The target was a thioesterase from Litoribrevibacter.

Target sequence: MHIYRTQVTDQDLDHNHHVNNVVYIQWMQNAAEDHGQTAGIIELSDKDNGTWFVREHNIVYKQPAMPGDEVMIETWIENIKGFQSLRKYEIKRTSDQVLLASAYTNWVYVDKDQGKPKKIPAEFKNMFNCPA

Starting minibinder sequence: MSRLERDLARLDRAYDELRRAGRLSPETLAEIEARLERNRQIIRDGYEILEILVEVNRRRGFKTAEQVFRPPKPEDGDVEGTFEIRFLPPDDDQ

Co-folded model of the target and the binder:
Amino acid sequence: MHIYRTQVTDQDLDHNHHVNNVVYIQWMQNAAEDHGQTAGIIELSDKDNGTWFVREHNIVYKQPAMPGDEVMIETWIENIKGFQSLRKYEIKRTSDQVLLASAYTNWVYVDKDQGKPKKIPAEFKNMFNCPA
Amino acid sequence: MSRLERDLARLDRAYDELRRAGRLSPETLAEIEARLERNRQIIRDGYEILEILVEVNRRRGFKTAEQVFRPPKPEDGDVEGTFEIRFLPPDDDQ
Repeated sequence: MHIYRTQVTDQDLDHNHHVNNVVYIQWMQNAAEDHGQTAGIIELSDKDNGTWFVREHNIVYKQPAMPGDEVMIETWIENIKGFQSLRKYEIKRTSDQVLLASAYTNWVYVDKDQGKPKKIPAEFKNMFNCPA
Repeated sequence: MSRLERDLARLDRAYDELRRAGRLSPETLAEIEARLERNRQIIRDGYEILEILVEVNRRRGFKTAEQVFRPPKPEDGDVEGTFEIRFLPPDDDQ
């Protein structure tokens, strides 16, 4: 499980003073990128001539984030099946641990030259299990 | 008519049917109108999020052939969005 922390700021609010739903996606993308960098996945993918495509994304908004909240994104790879990787997210308010949203992204591993899905190398499974 | 406009119109029609189906108190009508507005905003946000996800794939050097957003349904009452981005078929990307 990887943990990414961020703070709600006035720039995250829409003109109705609600946290823009799009901001949650930005938090998730930042958390996933941070995890991939620290786990060495991006470098190994390049050496394997592979890249990652978003196939599917789903999010469920449960509670609103409020101005001034500190937000914690917990993210992990739930499973790897052939050429697909399922990343899950839980977005929580740090102060009271309330679940604000839950989500998943289905990534497809693709050979850069052929443009076709290819098997995710077995060592990626261990690298994703690294402690945050 | 854009996909956004069609989805909003479809949502509006579904809520019109819901409103006509019962004798509703002012409080219940207010709840229905609030839910409609939330779901309209979810649809707008959904197309913005879809554009972001398409750009993620585009930056990796690939074109996408299909983009699918499944907007929330009025009967569910909850926020839900699913986005699907497909690569071009290999025979088209030779």

All structures and binding outcomes described here were computed, and none was measured.

The first variant had glutamine in place of Asn57, in the binder's second helix, and predicted binding was greatly reduced. The asparagine had rested against the target's Phe53 and hydrogen-bonded to the backbone of Val54, whereas the variant could not be placed reliably on the target. Glutamine carries the same amide one carbon farther out, which suggested that reach mattered here.

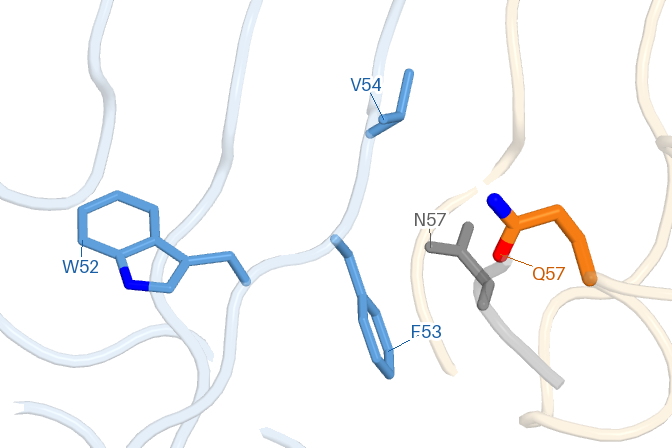
Glutamine (orange) in place of Asn57 (gray), with the target's Trp52, Phe53 and Val54 (blue). Throughout, dashed lines are the polar contacts of just the one model drawn; the text follows the consensus of the predictions, so the two can differ.

Threonine in place of Asn57 was also predicted to weaken binding sharply. No dependable binding mode emerged, possibly because the short, branched side chain could not bring its hydroxyl to the target's Val54 backbone. The starting design remained the parent sequence.

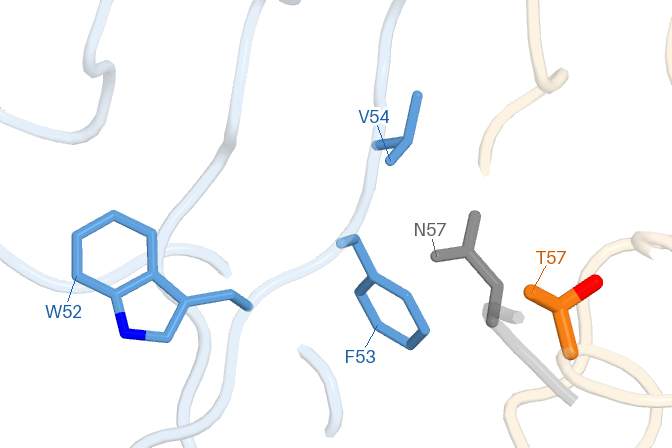
Threonine in place of Asn57, beside the target's Trp52, Phe53 and Val54.

With leucine in place of both Phe62, in a loop, and Ile85, in the second strand, the modelled interface improved. Phe62 had touched the target's Thr51, Phe53, Val110 and Gly115, of which the smaller leucine retained only Phe53. Position 85 kept its main-chain hydrogen bond with the target's Arg55, while the binder's Val56 gained contact with the target's Trp107. The helix may have settled more favorably, but neither replacement could be credited alone. Both entered the parent sequence.

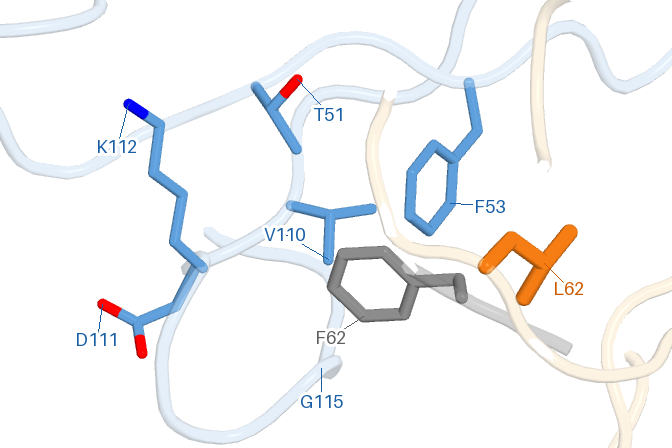
Leucine in place of Phe62, with target residues including Thr51, Phe53, Val110 and Gly115.

The next variant combined tryptophan in place of Asn57, leucine in place of Glu80 and aspartate in place of Leu85, and the modelled interface deteriorated severely. In the parent, Asn57 had bonded to the target's Val54, while strand residues Glu80 and Leu85 met the target's Val60 and Arg55, respectively. The variant gave no credible complex. A bulky indole at the sensitive position 57 was a plausible cause, although the strand changes may have contributed.

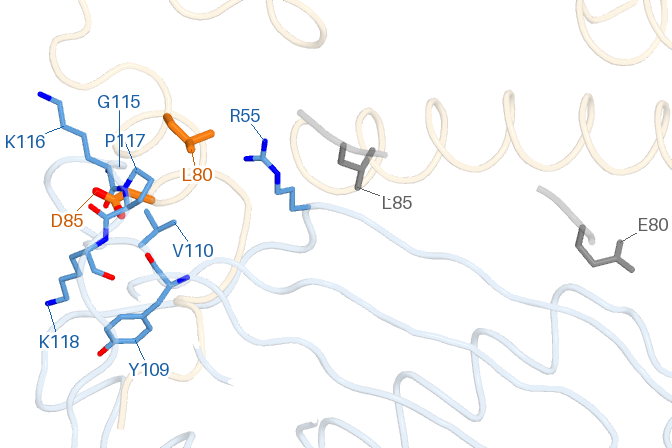
Leucine in place of Glu80 and aspartate in place of Leu85, overlaid on the parent's pose, with target residues including Arg55, Val110 and Pro117.

Leucine in place of both Glu48 and Arg60, together with glutamine in place of Phe83, greatly reduced predicted binding. From the helix, Glu48 had touched the target's Val22, and Arg60 had bonded to the target's Trp52 backbone while lying against Phe53 and Trp107. From the strand, Phe83 had paired with and leaned on the target's His57. The variant's placement was uncertain. Losing arginine's hydrogen-bond donors or the phenyl ring could have explained this, but the effects were not separable.

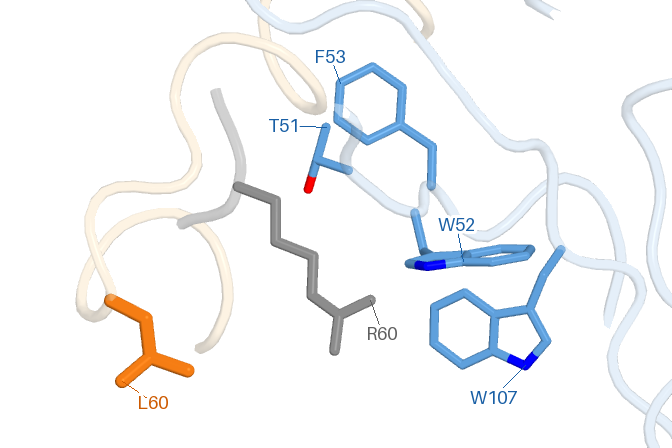
Leucine in place of Arg60, overlaid on the parent's pose, with the target's Thr51, Trp52, Phe53 and Trp107.

Glutamine in place of Glu80 was predicted to strengthen binding. Where glutamate had contacted the target's Val60, glutamine lay against Ile59 and Tyr61 and formed a backbone-to-backbone hydrogen bond with Ile59. Removing a charge beside these largely nonpolar residues may have let the binder's strand pair farther along the target's. This variant became the parent sequence.

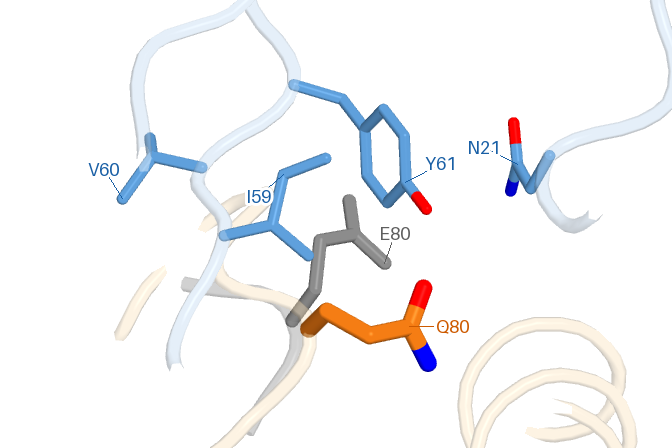
Glutamine in place of Glu80, with the target's Asn21, Ile59, Val60 and Tyr61.

Glutamine in place of Asn57 was then tried in this background, and predicted binding again fell steeply. The parent's contacts with the target's Phe53 and Val54 gave way to a poorly defined complex. The extra strand pairing apparently could not compensate for an overlong side chain on the helix.

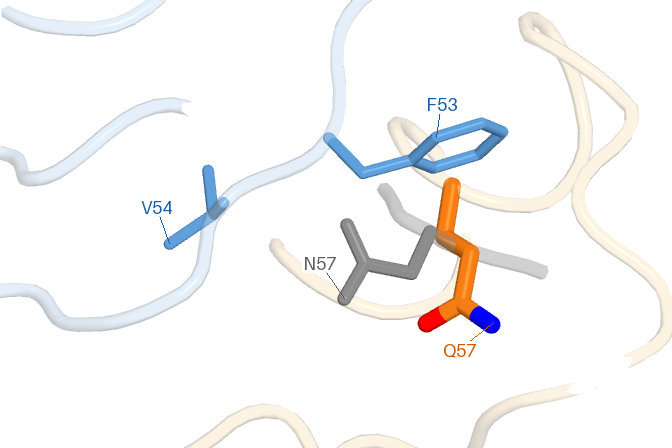
Glutamine in place of Asn57, beside the target's Phe53 and Val54.

With glycine in place of Phe87, in the loop after the second strand, the modelled interface deteriorated greatly. The ring had rested on the target's Phe53, and without it no reliable arrangement was found. Glycine both removes a hydrophobic surface and loosens the backbone, and either effect could have unsettled this end of the strand.

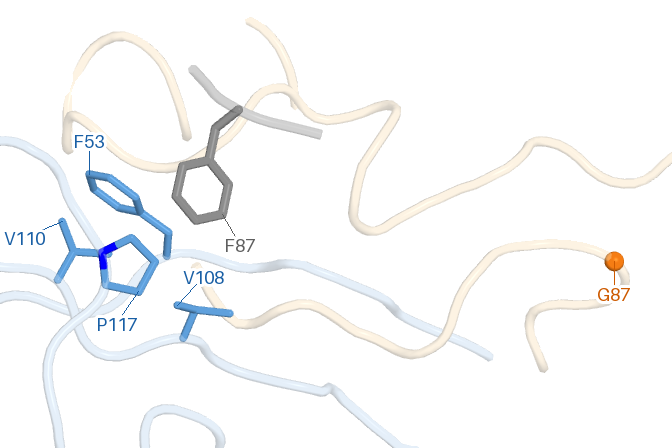
Glycine in place of Phe87, overlaid on the parent's pose, with the target's Phe53, Val108, Val110 and Pro117.

A variant with leucine in place of Phe83 and tyrosine in place of Phe87 was predicted to bind far more weakly. The two rings had contacted the target's His57 and Phe53, respectively, and the altered binder could not be positioned with confidence. Both changes are conventionally mild, yet one removes a flat aromatic face and the other adds a hydroxyl near a nonpolar surface. Which mattered more was unresolved.

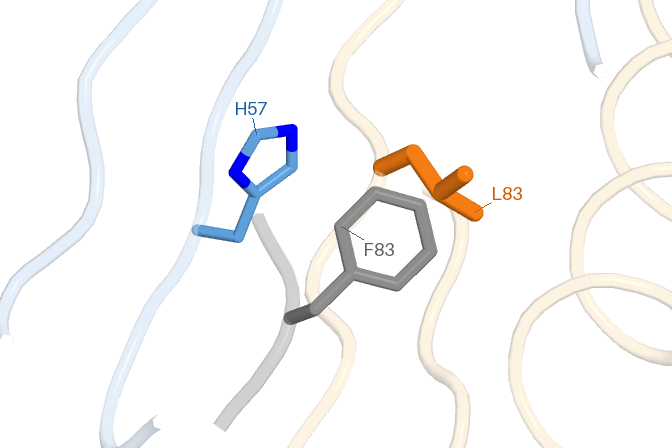
Leucine in place of the binder's Phe83, overlaid on the parent's pose, with the target's His57.

Lysine in place of Glu48, aspartate in place of Asn57 and isoleucine in place of Leu85 together reduced predicted binding severely. The original residues had met the target at Val22, at Phe53 and Val54, and at Arg55, respectively; no trustworthy contacts could be assigned afterward. Isoleucine had been accommodated in the starting design, so aspartate was a likelier cause, though unproven. It matches asparagine in size but is charged and lacks a side-chain hydrogen-bond donor.

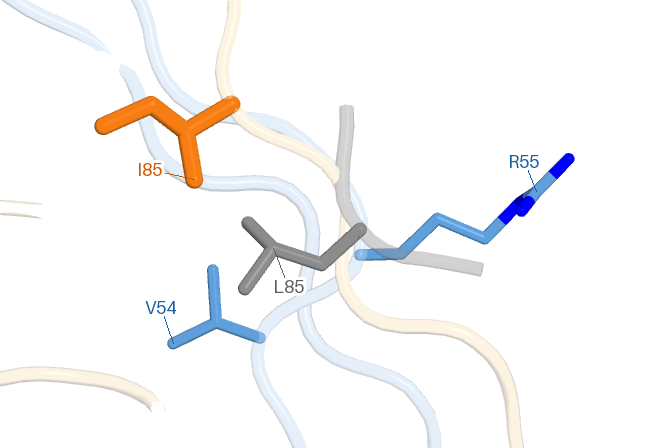
Isoleucine in place of Leu85, overlaid on the parent's pose, with the target's Val54 and Arg55.

Valine in place of Leu85 reduced predicted binding, though less drastically. The main-chain hydrogen bond with the target's Arg55 persisted, so the contacts did not explain the difference. Leucine stayed in the parent sequence.

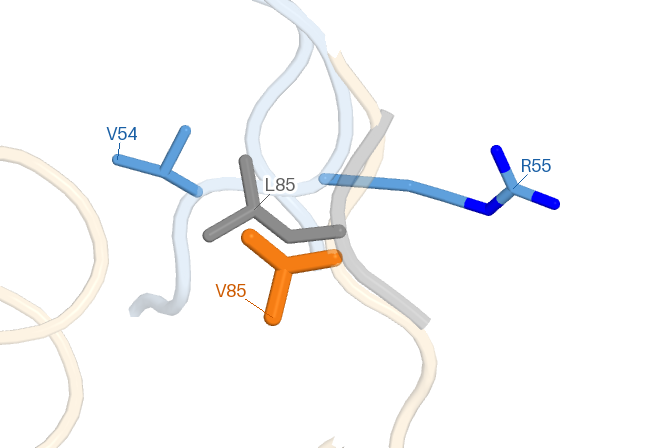
Valine in place of Leu85, beside the target's Val54 and Arg55.

With valine in place of Gly81, in the second strand, predicted binding was improved. The backbone kept its hydrogen bond to the target's Asn58 and added one to the backbone of Ile59, a residue the new side chain also touched. Nearby, the binder's Val79 paired with the target's Tyr61, and the binder's Asp78 reached the target's Val60 and formed a salt bridge with Lys62, although Gln80 of the binder lost contact with Tyr61. Valine favors an extended backbone far more than glycine does, which probably helped lengthen the pairing. The replacement was carried forward.

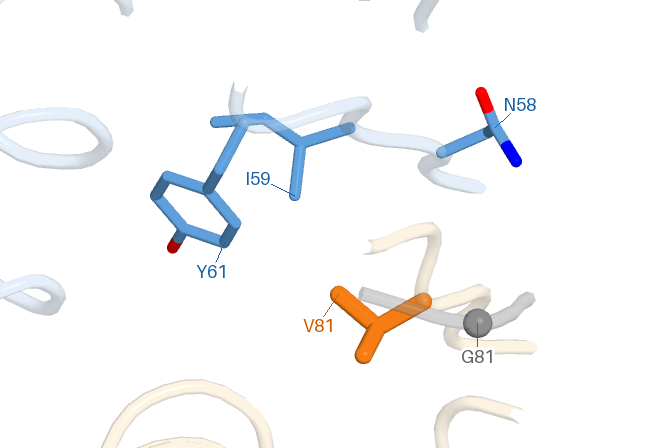
Valine in place of Gly81, with the target's Asn58, Ile59 and Tyr61.

Proline in place of Thr82, accompanied by phenylalanine in place of Leu85, was predicted to weaken binding greatly. Thr82 had touched the target's Glu56 and hydrogen-bonded to Asn58, while Leu85 had paired with the target's Arg55. No convincing complex remained. Proline lacks threonine's hydroxyl and tends to distort strands, but crowding by the larger ring at position 85 could not be excluded.

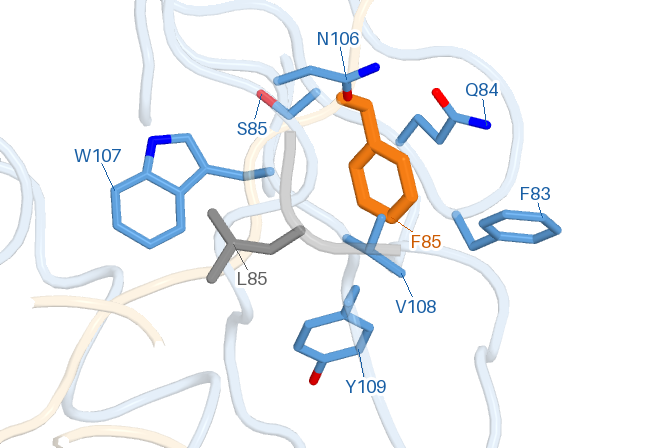
Phenylalanine in place of the binder's Leu85, overlaid on the parent's pose, with target residues including Asn106, Trp107, Val108 and Tyr109.

Lysine in place of Leu85, on its own, caused a large deterioration of the modelled interface. Leucine had bonded through its backbone to the target's Arg55, whereas the lysine variant had no well-defined position. A positive charge near that arginine, or the loss of a compact hydrophobic side chain, may have disfavored the pairing.

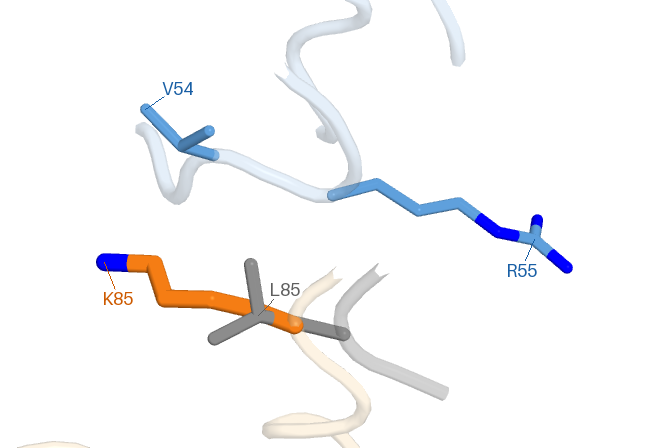
Lysine in place of Leu85, beside the target's Val54 and Arg55.

With glycine in place of Arg60 and aspartate in place of Phe87, predicted binding was much reduced. Arg60 had engaged the target's Trp52, Phe53 and Trp107, and Phe87 had covered the target's Phe53 and Val108. The variant could not be docked reliably. Both replacements stripped large side chains from the same hydrophobic patch, and glycine may also have destabilized the helix. Neither was kept.

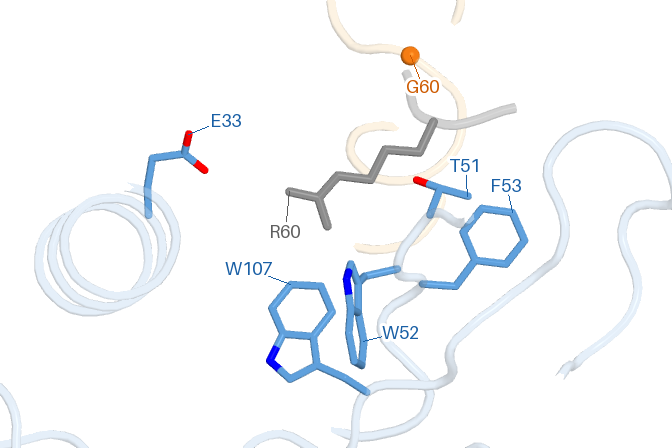
Glycine in place of Arg60, overlaid on the parent's pose, with the target's Glu33, Thr51, Trp52, Phe53 and Trp107.

Another variant carried lysine in place of Glu48, isoleucine in place of Leu62 and alanine in place of Pro90, and the modelled interface improved. Lys48 touched the target's Val22 as glutamate had, despite the reversed charge, and loop position 90 made no persistent contact before or after. Ile62 kept the target's Phe53 and added Thr51 and Val110. Elsewhere, the binder's Leu53 and Phe87 gained contacts with the target's Ile25 and Val110, respectively, and the backbone of Arg60 bonded to the target's Thr51. Fuller coverage around Phe53 was a reasonable explanation, though no replacement was isolated. All three were retained.

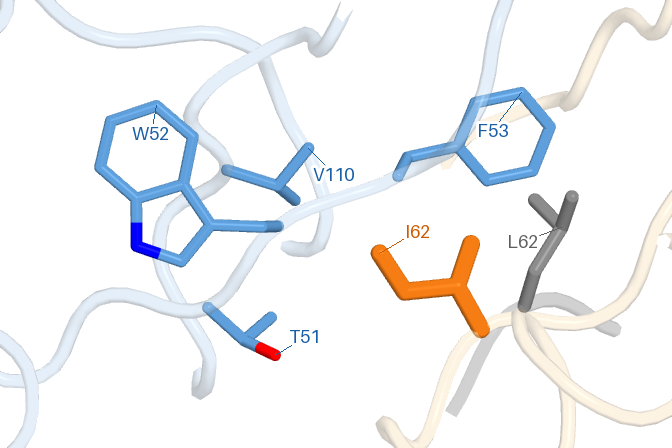
Isoleucine in place of Leu62, with the target's Thr51, Trp52, Phe53 and Val110.

This variant was the best overall, with a confidently modelled interface and predicted binding far better than at the start. It differed from the starting design by Lys48, Ile62, Gln80, Val81, Leu85 and Ala90.

Final sequence: MSRLERDLARLDRAYDELRRAGRLSPETLAEIEARLERNRQIIRDGYKILEILVEVNRRRGIKTAEQVFRPPKPEDGDVQVTFELRFLPADDDQ

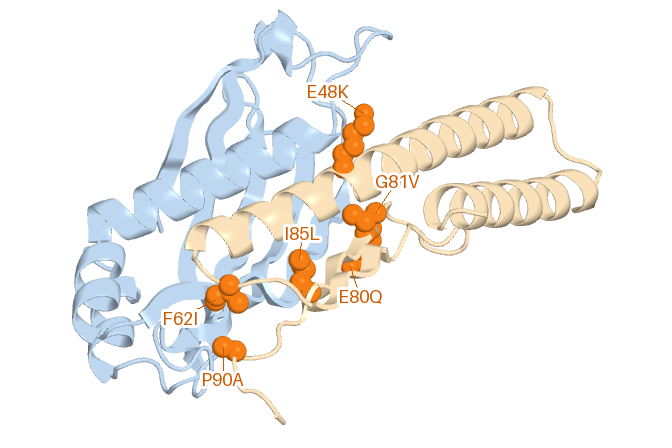
The final complex, with the target in pale blue, the binder in pale orange and side chains that differ from the start as orange spheres.

Taken together, the predictions favored a binder that paired a strand with the target from Arg55 to Tyr61 and covered the hydrophobic patch around the target's Phe53. Along the binder's strand, they preferred neutral glutamine at 80, strand-forming valine at 81 and leucine at 85, where valine and especially lysine were best avoided. Around the patch, they favored the short amide of Asn57, bonded to the target's Val54 backbone, and the ring of Phe87, with an aliphatic residue at 62. Every variant that altered Asn57 or Phe87 had far weaker predicted binding. The binder's Arg60, Thr82 and Phe83 also appeared worth preserving, and proline worth keeping out of the strand, although that evidence came only from combined replacements. Position 48, beside the target's Val22, accommodated either charge in the models.